# Fitting a nanobody to holo-[acyl-carrier-protein] synthase

The surface this nanobody covers on holo-[acyl-carrier-protein] synthase is mostly helical, with aromatic side chains set among charged ones and a glycine-rich loop alongside. Every structure and every shift in binding described here is computed, not measured.

Target: MKVIGIGIDVVEVDRIKSSVEEFSERFLNRVFTKSEQEYCHKQKMPELHLAARFAAKEAVAKAFGTGIGTELGWLDMEILRKESGEPEVQLRGDAKEYARQRRVKQIMVSLTHAKQYAAANAVILGT

Starting nanobody: QVQLQESGGGLVQAGGSLRLSCAASGNSFGLLLIGWYRQAPGKEREFVAAIFWDGDTYYADSVKGRFTISRDNAKNTVYLQMNSLKPEDTAVYYCASLLKRYWGQGTQVTVSS

Computed backbone of the complex, before any changes:
């Protein structure tokens, strides 16, 4: 098992907040799954959690080396929580097949946020 | 990553038209939300128009009916067609990506009376 790629992303929380204010469901529904939106809106400061998931999707895409695009769309990635509270990435549709073709075995992510910023990194392991 | 480059600005008489282009380099254009913003001297930068990757559009009230935003994914380019230009439209026009993370360098539009 070896590292195929690593990615990191940092995003300003206020830019996520302003996008939600400007575009509302148009933005949310194109970037986040319904489950992600539901989880984030249960939190005290939803924009922090949305920003962290945005950064996580960017980090995963950077780790693949493709960026967000036809192989890895925004809704092809879902950032979930395990019972332990640990973040988990599930791939869907074309992204799941793309990862299989790249011989990906595991995608590891870590998310954090402060008042002004959210950050995530991703490590992709495979054969 | 993404780099954005604006073009198409210039001097035009009131009532005239210009078409601005925003060319994106990089491999993620098809899922970019692109917006146009403008800044007149001494004023805050303001939103003009945006287009989502699926073609849905959104306009500031001040430009509705006069400006049309469009995209050509084959050319990785977003366009702003500006018709019925007014002196009040004089500004530096910037294109920006989703969340205003990437900005172009701007293109000057000057509308003379």
């Amino acid at each position: 098992m070896k590292v195929i790629g690593i990615g990191i992303d940092v995003v300003e929380v206020d830019r996520i907040k302003s996008s939600v204010e400007e575009f509302s469901e148009r933005f949310l529904n194109r970037v986040f799954t319904k489950s992600e939106q539901e989880y984030c809106h249960k939190q005290k400061m939803p924009e922090l959690h949305l920003a962290a998931r945005f950064a996580a999707k960017e980090a995963v895409a950077k780790a693949f080396g493709t960026g967000i695009g036809t192989e890895l769309g925004w809704l092809d990635m879902e950032i979930l929580r395990k019972e332990s509270g640990e973040p988990e990435v599930q791939l869907r549709g074309d992204a799941k097949e793309y990862a299989r073709q790249r011989r990906v075995k595991q995608i590891m992510v870590s998310l954090t946020h402060a008042k002004q910023y959210a950050a995530a990194n991703a490590v992709i392991l495979g054969t | 990553q993404v780099q954005l480059q604006e073009s198409g600005g210039g001097l035009v008489q009131a009532g005239g038209s210009l078409r601005l282009s925003c060319a994106a380099s990089g491999n993620s254009f098809g899922l970019l939300l692109i917006g146009w913003y403008r800044q007149a001297p001494g004023k805050e930068r303001e939103f003009v128009a945006a287009i989502f990757w699926d073609g849905d559009t959104y306009y500031a009230d001040s430009v509705k009916g006069r400006f049309t935003i469009s995209r050509d994914n084959a050319k990785n380019t977003v366009y702003l067609q500006m018709n019925s230009l007014k002196p009040e439209d004089t500004a530096v026009y910037y294109c920006a990506s989703l969340l205003k993370r990437y900005w172009g360098q701007g293109t000057q539009v000057t509308v003379s009376s």

Numbering is sequential along each chain, without an antibody scheme. Initially, the binder's CDR1 touches the target's loop at Ile68, CDR2 meets target Phe23, Arg26 and Arg30, and CDR3 reaches target Phe27, Phe54 and nearby acids. Each design alters the running best, beginning with this nanobody.

## Trp53Tyr+Leu98Tyr+Lys100Asp

What happens to binding in the Trp53Tyr+Leu98Tyr+Lys100Asp variant?

Prediction: It likely goes down. Binder position 53 loses target Arg30 and Trp74, while position 98 trades target Phe27, Phe54 and Trp74 for Phe23. Reversing the charge at 100 removes a salt bridge to target Glu22. Any of these losses could contribute.

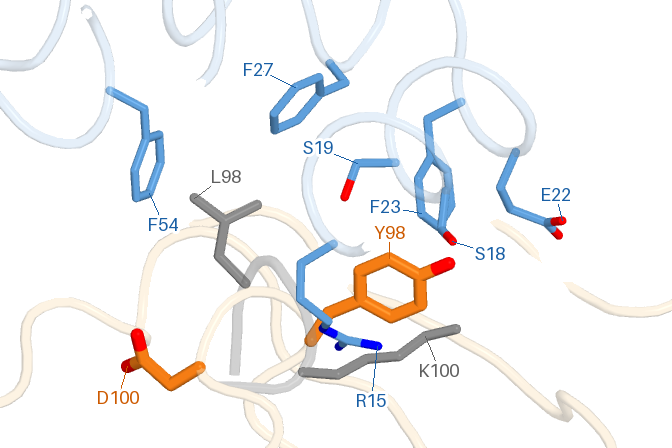
Leu98Tyr and Lys100Asp near target Glu22, Phe23, Phe27 and Phe54, with old side chains gray, new ones orange and target residues blue. In every panel, a dashed line is a polar contact in that particular model; a bond that most other predictions lack is treated as absent in the text.

## Tyr58His

Might Tyr58His make this nanobody a weaker binder?

Prediction: Yes, a weaker one. Binder Tyr58 in CDR2 lies against target Phe23 and Arg26. The smaller, more polar histidine may cover them less well, though its placement is too uncertain to tell.

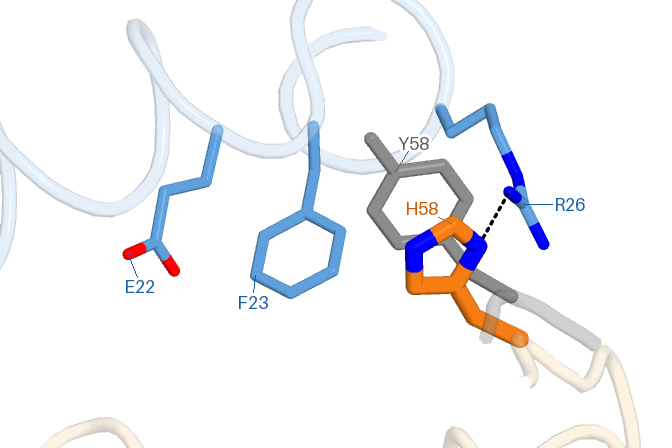
Tyr58His beside target Glu22, Phe23 and Arg26.

## Phe52Glu+Tyr58Arg+Arg101Tyr

Rank Phe52Glu+Tyr58Arg+Arg101Tyr against the running best: which binds more strongly?

Prediction: The running best, by far. Two binder rings that cover target Phe23 become charged, and position 101 can no longer form salt bridges with target Asp9 and Glu58. No reliable arrangement emerges to separate these effects.

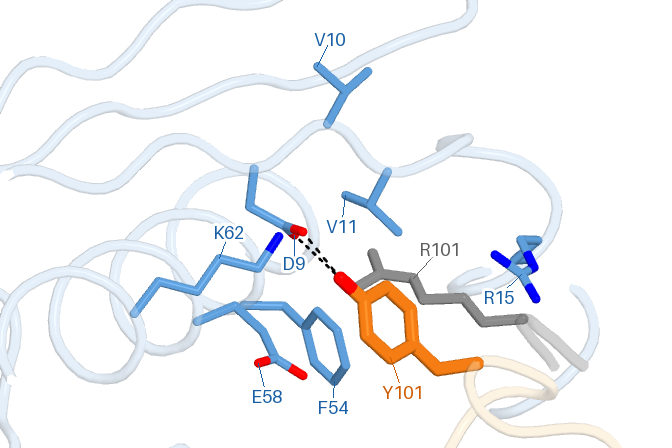
Arg101Tyr near target Asp9, Val11 and Glu58.

## Leu32Met

Claim: the Leu32Met variant and the running best bind about equally. True or false?

Prediction: True, about equally. Neither side chain at this CDR1 position touches the target consistently, so exchanging hydrophobic residues plausibly matters little. The starting nanobody stays.

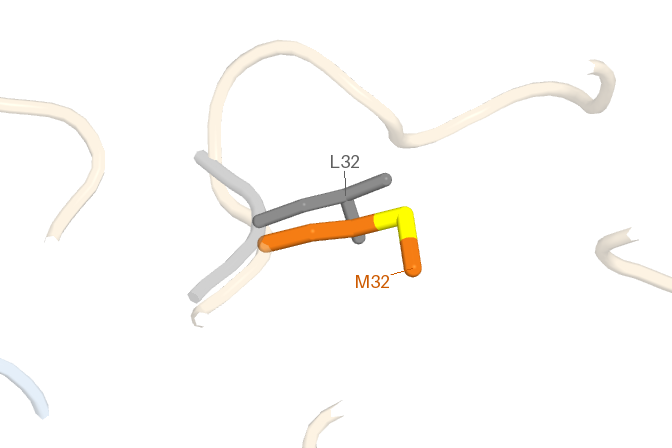
Leu32Met, with no target residue close enough to draw.

## Leu32Met+Ile34Met+Arg101Glu

Does Leu32Met+Ile34Met+Arg101Glu compromise binding?

Prediction: No, it is an improvement. Binder position 101 gives up target Asp9 and Glu58 for a salt bridge with target Arg15, despite the like charge of target Glu12 nearby. Neither methionine makes steady contact, but binder Trp53 gains target Val31 and Tyr58 gains target Glu22. Leu32Met alone is neutral, and the other changes cannot be separated. All three carry forward.

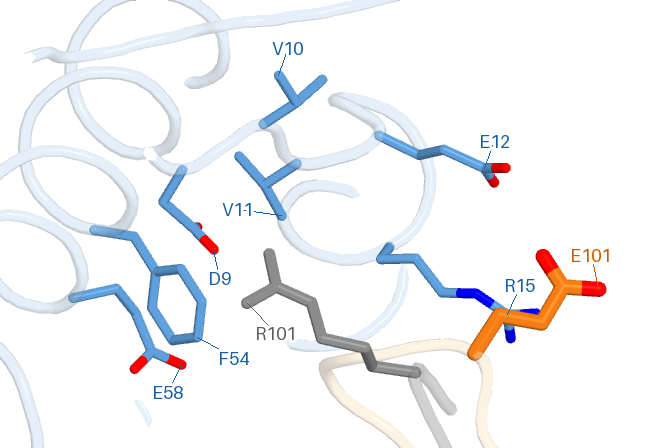
Arg101Glu among target Asp9, Glu12, Arg15 and Glu58.

## Phe52Asp+Leu98Tyr+Glu101Gln

Does the Phe52Asp+Leu98Tyr+Glu101Gln variant bind less or more avidly than the running best?

Prediction: Much less avidly, with no dependable pose. Binder Phe52 spans target Phe23, Arg26, Phe27 and Arg30, a surface that a short acid probably cannot cover. The binder also exchanges Leu98, which touches target Phe23, and loses the charge that pairs with target Arg15.

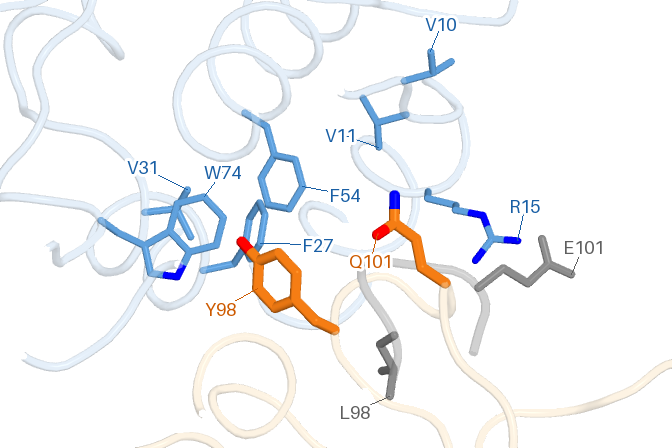
Leu98Tyr and Glu101Gln near target Arg15, Phe27, Phe54 and Trp74.

## Asp54Glu

What does Asp54Glu do to binding?

Prediction: It likely lowers it. Binder Asp54 forms a salt bridge with target Arg30, whereas glutamate only grazes target Trp74. CDR1 rearranges too: Phe29 gains contacts while Leu31 leaves the target's loop. The charge is unchanged, so side-chain length seems to matter.

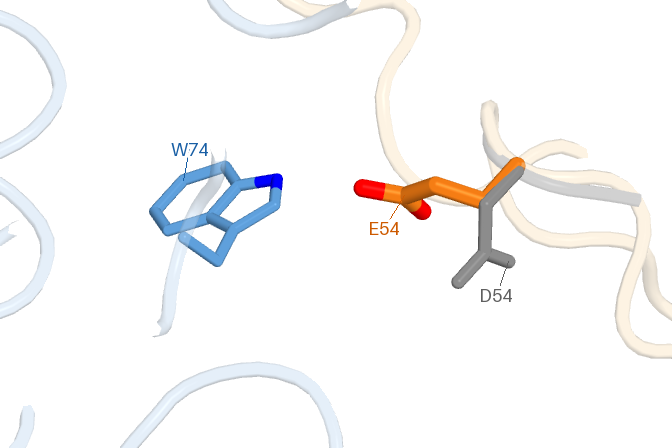
Asp54Glu near target Trp74, with the old binder laid onto the new pose.

## Leu33Tyr

Could you tell me whether Leu33Tyr weakens binding?

Prediction: Not weaker; stronger, in fact. Both CDR1 side chains touch target Phe23, but tyrosine offers an aromatic face, which may suit that ring better. Binder framework residue Tyr37 gains a hydrogen bond to target Glu22, and Phe47 gains contact with target Phe23, although Leu31 loses target Trp74. This becomes the running best.

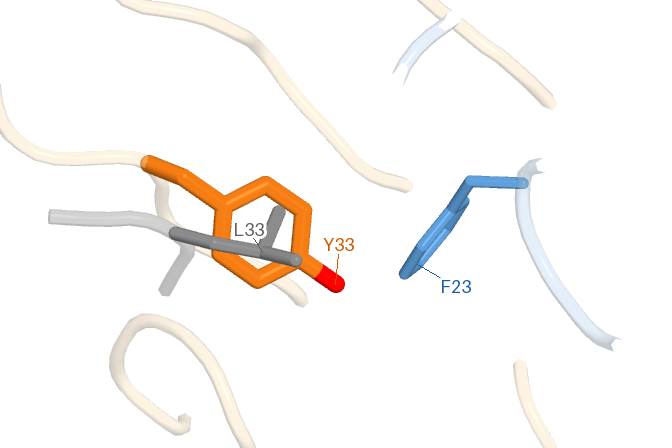
Leu33Tyr beside target Phe23.

## Ser28Gly+Tyr33Arg+Asp56Glu

Which binds more strongly, Ser28Gly+Tyr33Arg+Asp56Glu or the running best?

Prediction: The running best, by a wide margin. Binder Ser28 only brushes target Ile68, but Tyr33 covers target Phe23 and Asp56 bridges target Arg26 and Arg30. Replacing the ring and lengthening the acid are both plausible costs, though the variant cannot be placed reliably.

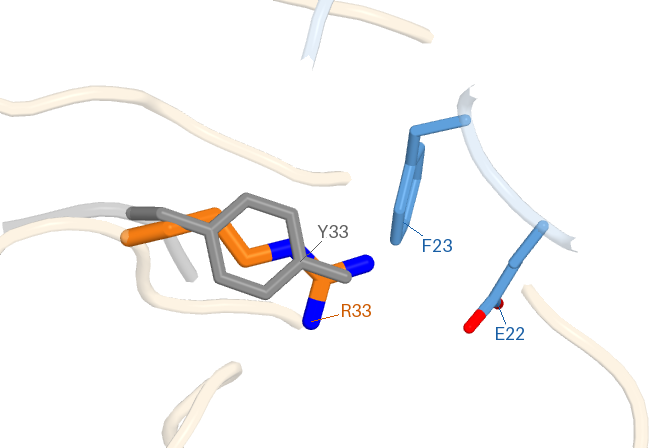
Tyr33Arg near target Glu22 and Phe23.

## Tyr33Val+Tyr58Ile+Lys100Asp

True or false: Tyr33Val+Tyr58Ile+Lys100Asp binds about as well as the running best?

Prediction: False; it binds far worse. Binder Val33 no longer holds target Phe23, while Ile58 keeps tyrosine's partners. Asp100 loses the salt bridge to target Glu22 and sits near target Glu58, where repulsion is likely. Binder Leu98 also leaves target Phe27, Phe54 and Trp74.

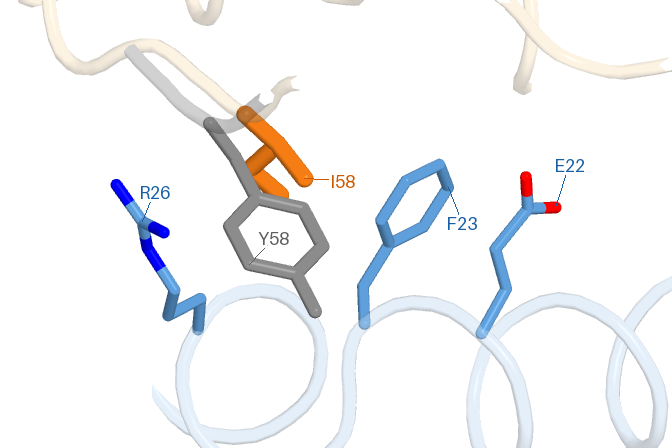
Tyr58Ile beside target Glu22, Phe23 and Arg26.

## Trp53Phe+Tyr58Asp+Lys100His

Is binding compromised by Trp53Phe+Tyr58Asp+Lys100His?

Prediction: Yes, severely. The binder shrinks its ring against target Arg30 and Trp74, removes another from target Phe23, and replaces the lysine paired with target Glu22 by a mostly neutral residue. Without a trustworthy pose, these remain candidate explanations.

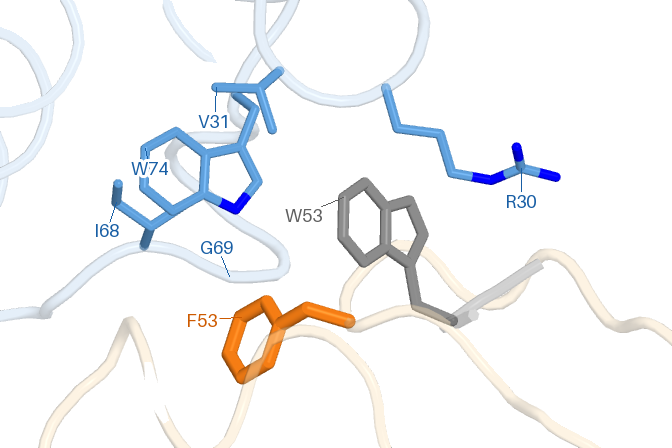
Trp53Phe near target Arg30, Val31 and Trp74.

## Leu31Trp+Tyr58Ser+Leu98Phe

Would you expect Leu31Trp+Tyr58Ser+Leu98Phe to bind less or more avidly?

Prediction: About equally avidly. Binder Trp31 adds contact with target Gly73 and a backbone hydrogen bond to target Trp74, and Tyr33 gains a hydrogen bond to target Ser19. Meanwhile, Ser58 retains only target Phe23, and Phe98 only target Phe54. Gains may offset losses, and the running best stays.

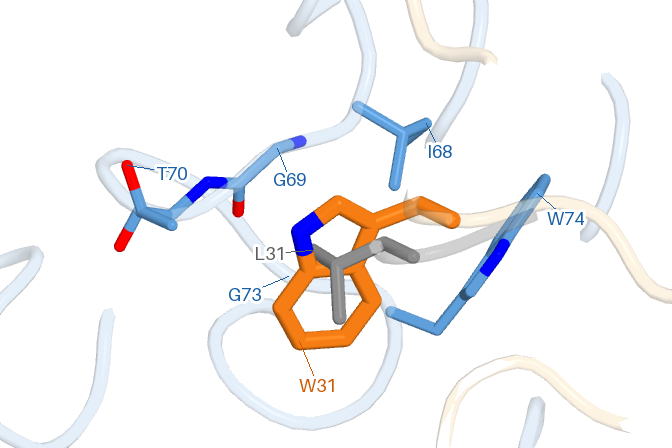
Leu31Trp beside target Ile68, Gly69, Gly73 and Trp74.

## Phe52Trp+Trp53Gln+Asp56Arg

What happens to binding with Phe52Trp+Trp53Gln+Asp56Arg?

Prediction: It likely drops sharply. All three CDR2 positions touch target Arg30 beforehand. Arginine at 56 could repel target Arg26 and Arg30, while 52 grows bulkier and 53 loses its ring. The new contacts are too uncertain to assign blame.

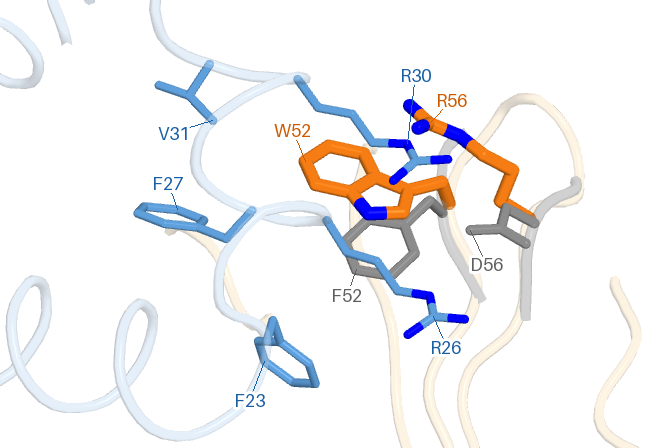
Phe52Trp and Asp56Arg near target Phe23, Arg26 and Arg30, with the variant laid onto the earlier design's pose.

## Asp56Asn+Leu98Lys+Glu101Leu

Does Asp56Asn+Leu98Lys+Glu101Leu leave us with a weaker binder?

Prediction: No, a stronger one. Binder Asn56 exchanges two salt bridges for a hydrogen bond to target Arg26, still resting against target Arg30. Lys98 abandons the target's aromatics and only grazes target Glu58. Leu101 lies against target Arg15, which glutamate by now scarcely reaches, and binder Leu31 and Met32 gain target Trp74. Better packing may outweigh the losses, but no single change can be credited. All three carry forward.

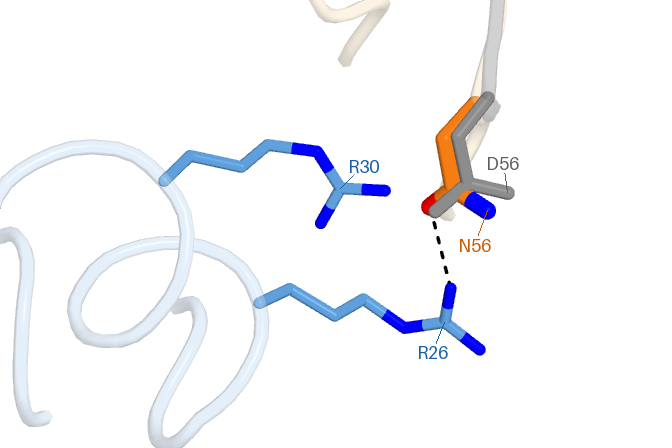
Asp56Asn beside target Arg26 and Arg30.

## Tyr58Glu+Lys98Trp+Lys100Asn

How does Tyr58Glu+Lys98Trp+Lys100Asn rank against the running best?

Prediction: The running best binds much more strongly. Binder Lys98 has little contact to lose, but Tyr58 covers target Phe23 and Arg26, and Lys100 engages target Arg15, Ser18 and Glu22. Losing that ring and charge may hurt, although the variant finds no convincing placement.

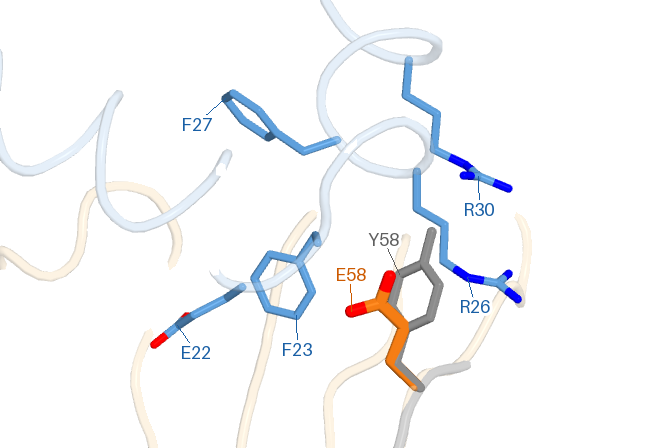
Tyr58Glu near target Glu22, Phe23 and Arg26, with the variant laid onto the earlier design's pose.

## Gly30Arg+Tyr33Leu+Asn56Asp

Claim: Gly30Arg+Tyr33Leu+Asn56Asp and the running best bind about equally. True or false?

Prediction: False; the variant binds far worse. Binder Arg30 only skims the target's loop. Leu33 keeps target Phe23 but loses tyrosine's hydrogen bond to target Ser19 and its contact with target Phe27. Binder Tyr37, Phe47 and Tyr58 also lose contacts, mirroring their gains with Leu33Tyr. Restored salt bridges at binder Asp56, and new ones from Lys98 and Lys100, apparently cannot compensate.

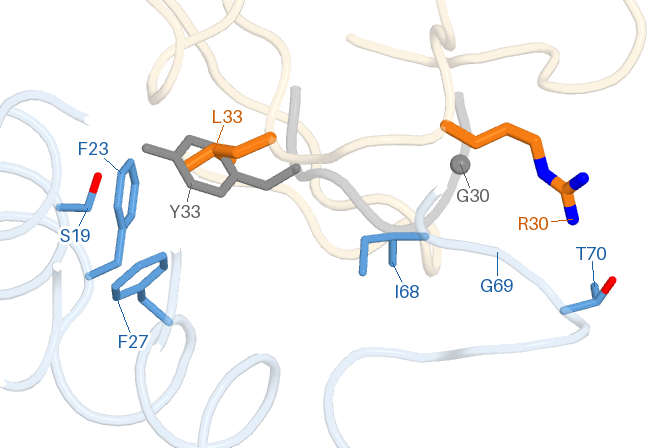
Tyr33Leu and Gly30Arg near target Ser19, Phe23, Phe27 and Gly69.

## Leu31Arg+Asp54Asn+Leu99Phe

Does Leu31Arg+Asp54Asn+Leu99Phe compromise binding relative to the running best?

Prediction: Yes, greatly. Binder position 31 brings a charge to target Ile68 and Trp74, and 54 loses the charge paired with target Arg30. Phenylalanine may also crowd the space binder Leu99 fills between target Arg15, Phe27 and Phe54. No reliable structure distinguishes these possibilities.

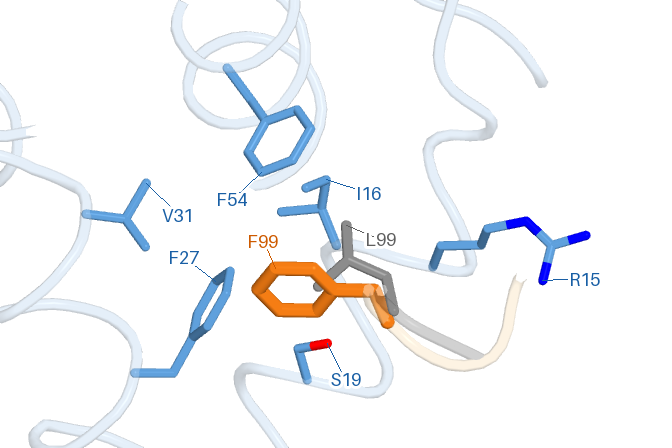
Leu99Phe near target Arg15, Phe27 and Phe54, with the variant laid onto the earlier design's pose.

## What does this target want from a binder?

The best design overall carries Leu32Met+Leu33Tyr+Ile34Met+Asp56Asn+Leu98Lys+Arg101Leu. Its interface is modelled with confidence, and it is predicted to bind far better than the start.

Final nanobody: QVQLQESGGGLVQAGGSLRLSCAASGNSFGLMYMGWYRQAPGKEREFVAAIFWDGNTYYADSVKGRFTISRDNAKNTVYLQMNSLKPEDTAVYYCASKLKLYWGQGTQVTVSS

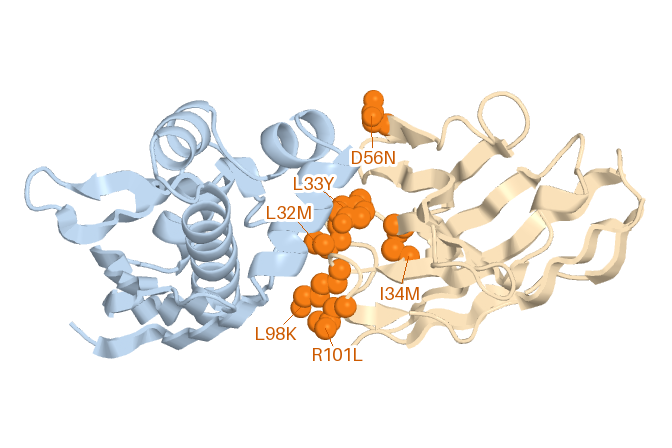
The final complex, with the target pale blue, the binder pale orange and side chains that differ from the start as orange spheres.

The predictions favor aromatic cover around target Phe23, supplied by binder Tyr33, Phe47, Phe52 and Tyr58. Single changes support tyrosine over leucine at 33 and over histidine at 58, although serine at 58 is tolerated in one combination. They also favor the short acid Asp54 facing target Arg30.

The remaining preferences rest on contacts and combined changes. The binder does best with Trp53 against target Arg30 and Trp74, a hydrophobic residue at 31 by the target's loop, Leu99 against target Phe27 and Phe54, and positive Lys100 facing target Glu22. Neutral Asn56 and Leu101 can serve beside the target's arginines, and position 98 need not be hydrophobic.

The predictions argue against putting charges in place of the rings around target Phe23, lengthening binder Asp54, making binder position 100 acidic, or gaining salt bridges at the expense of aromatic packing.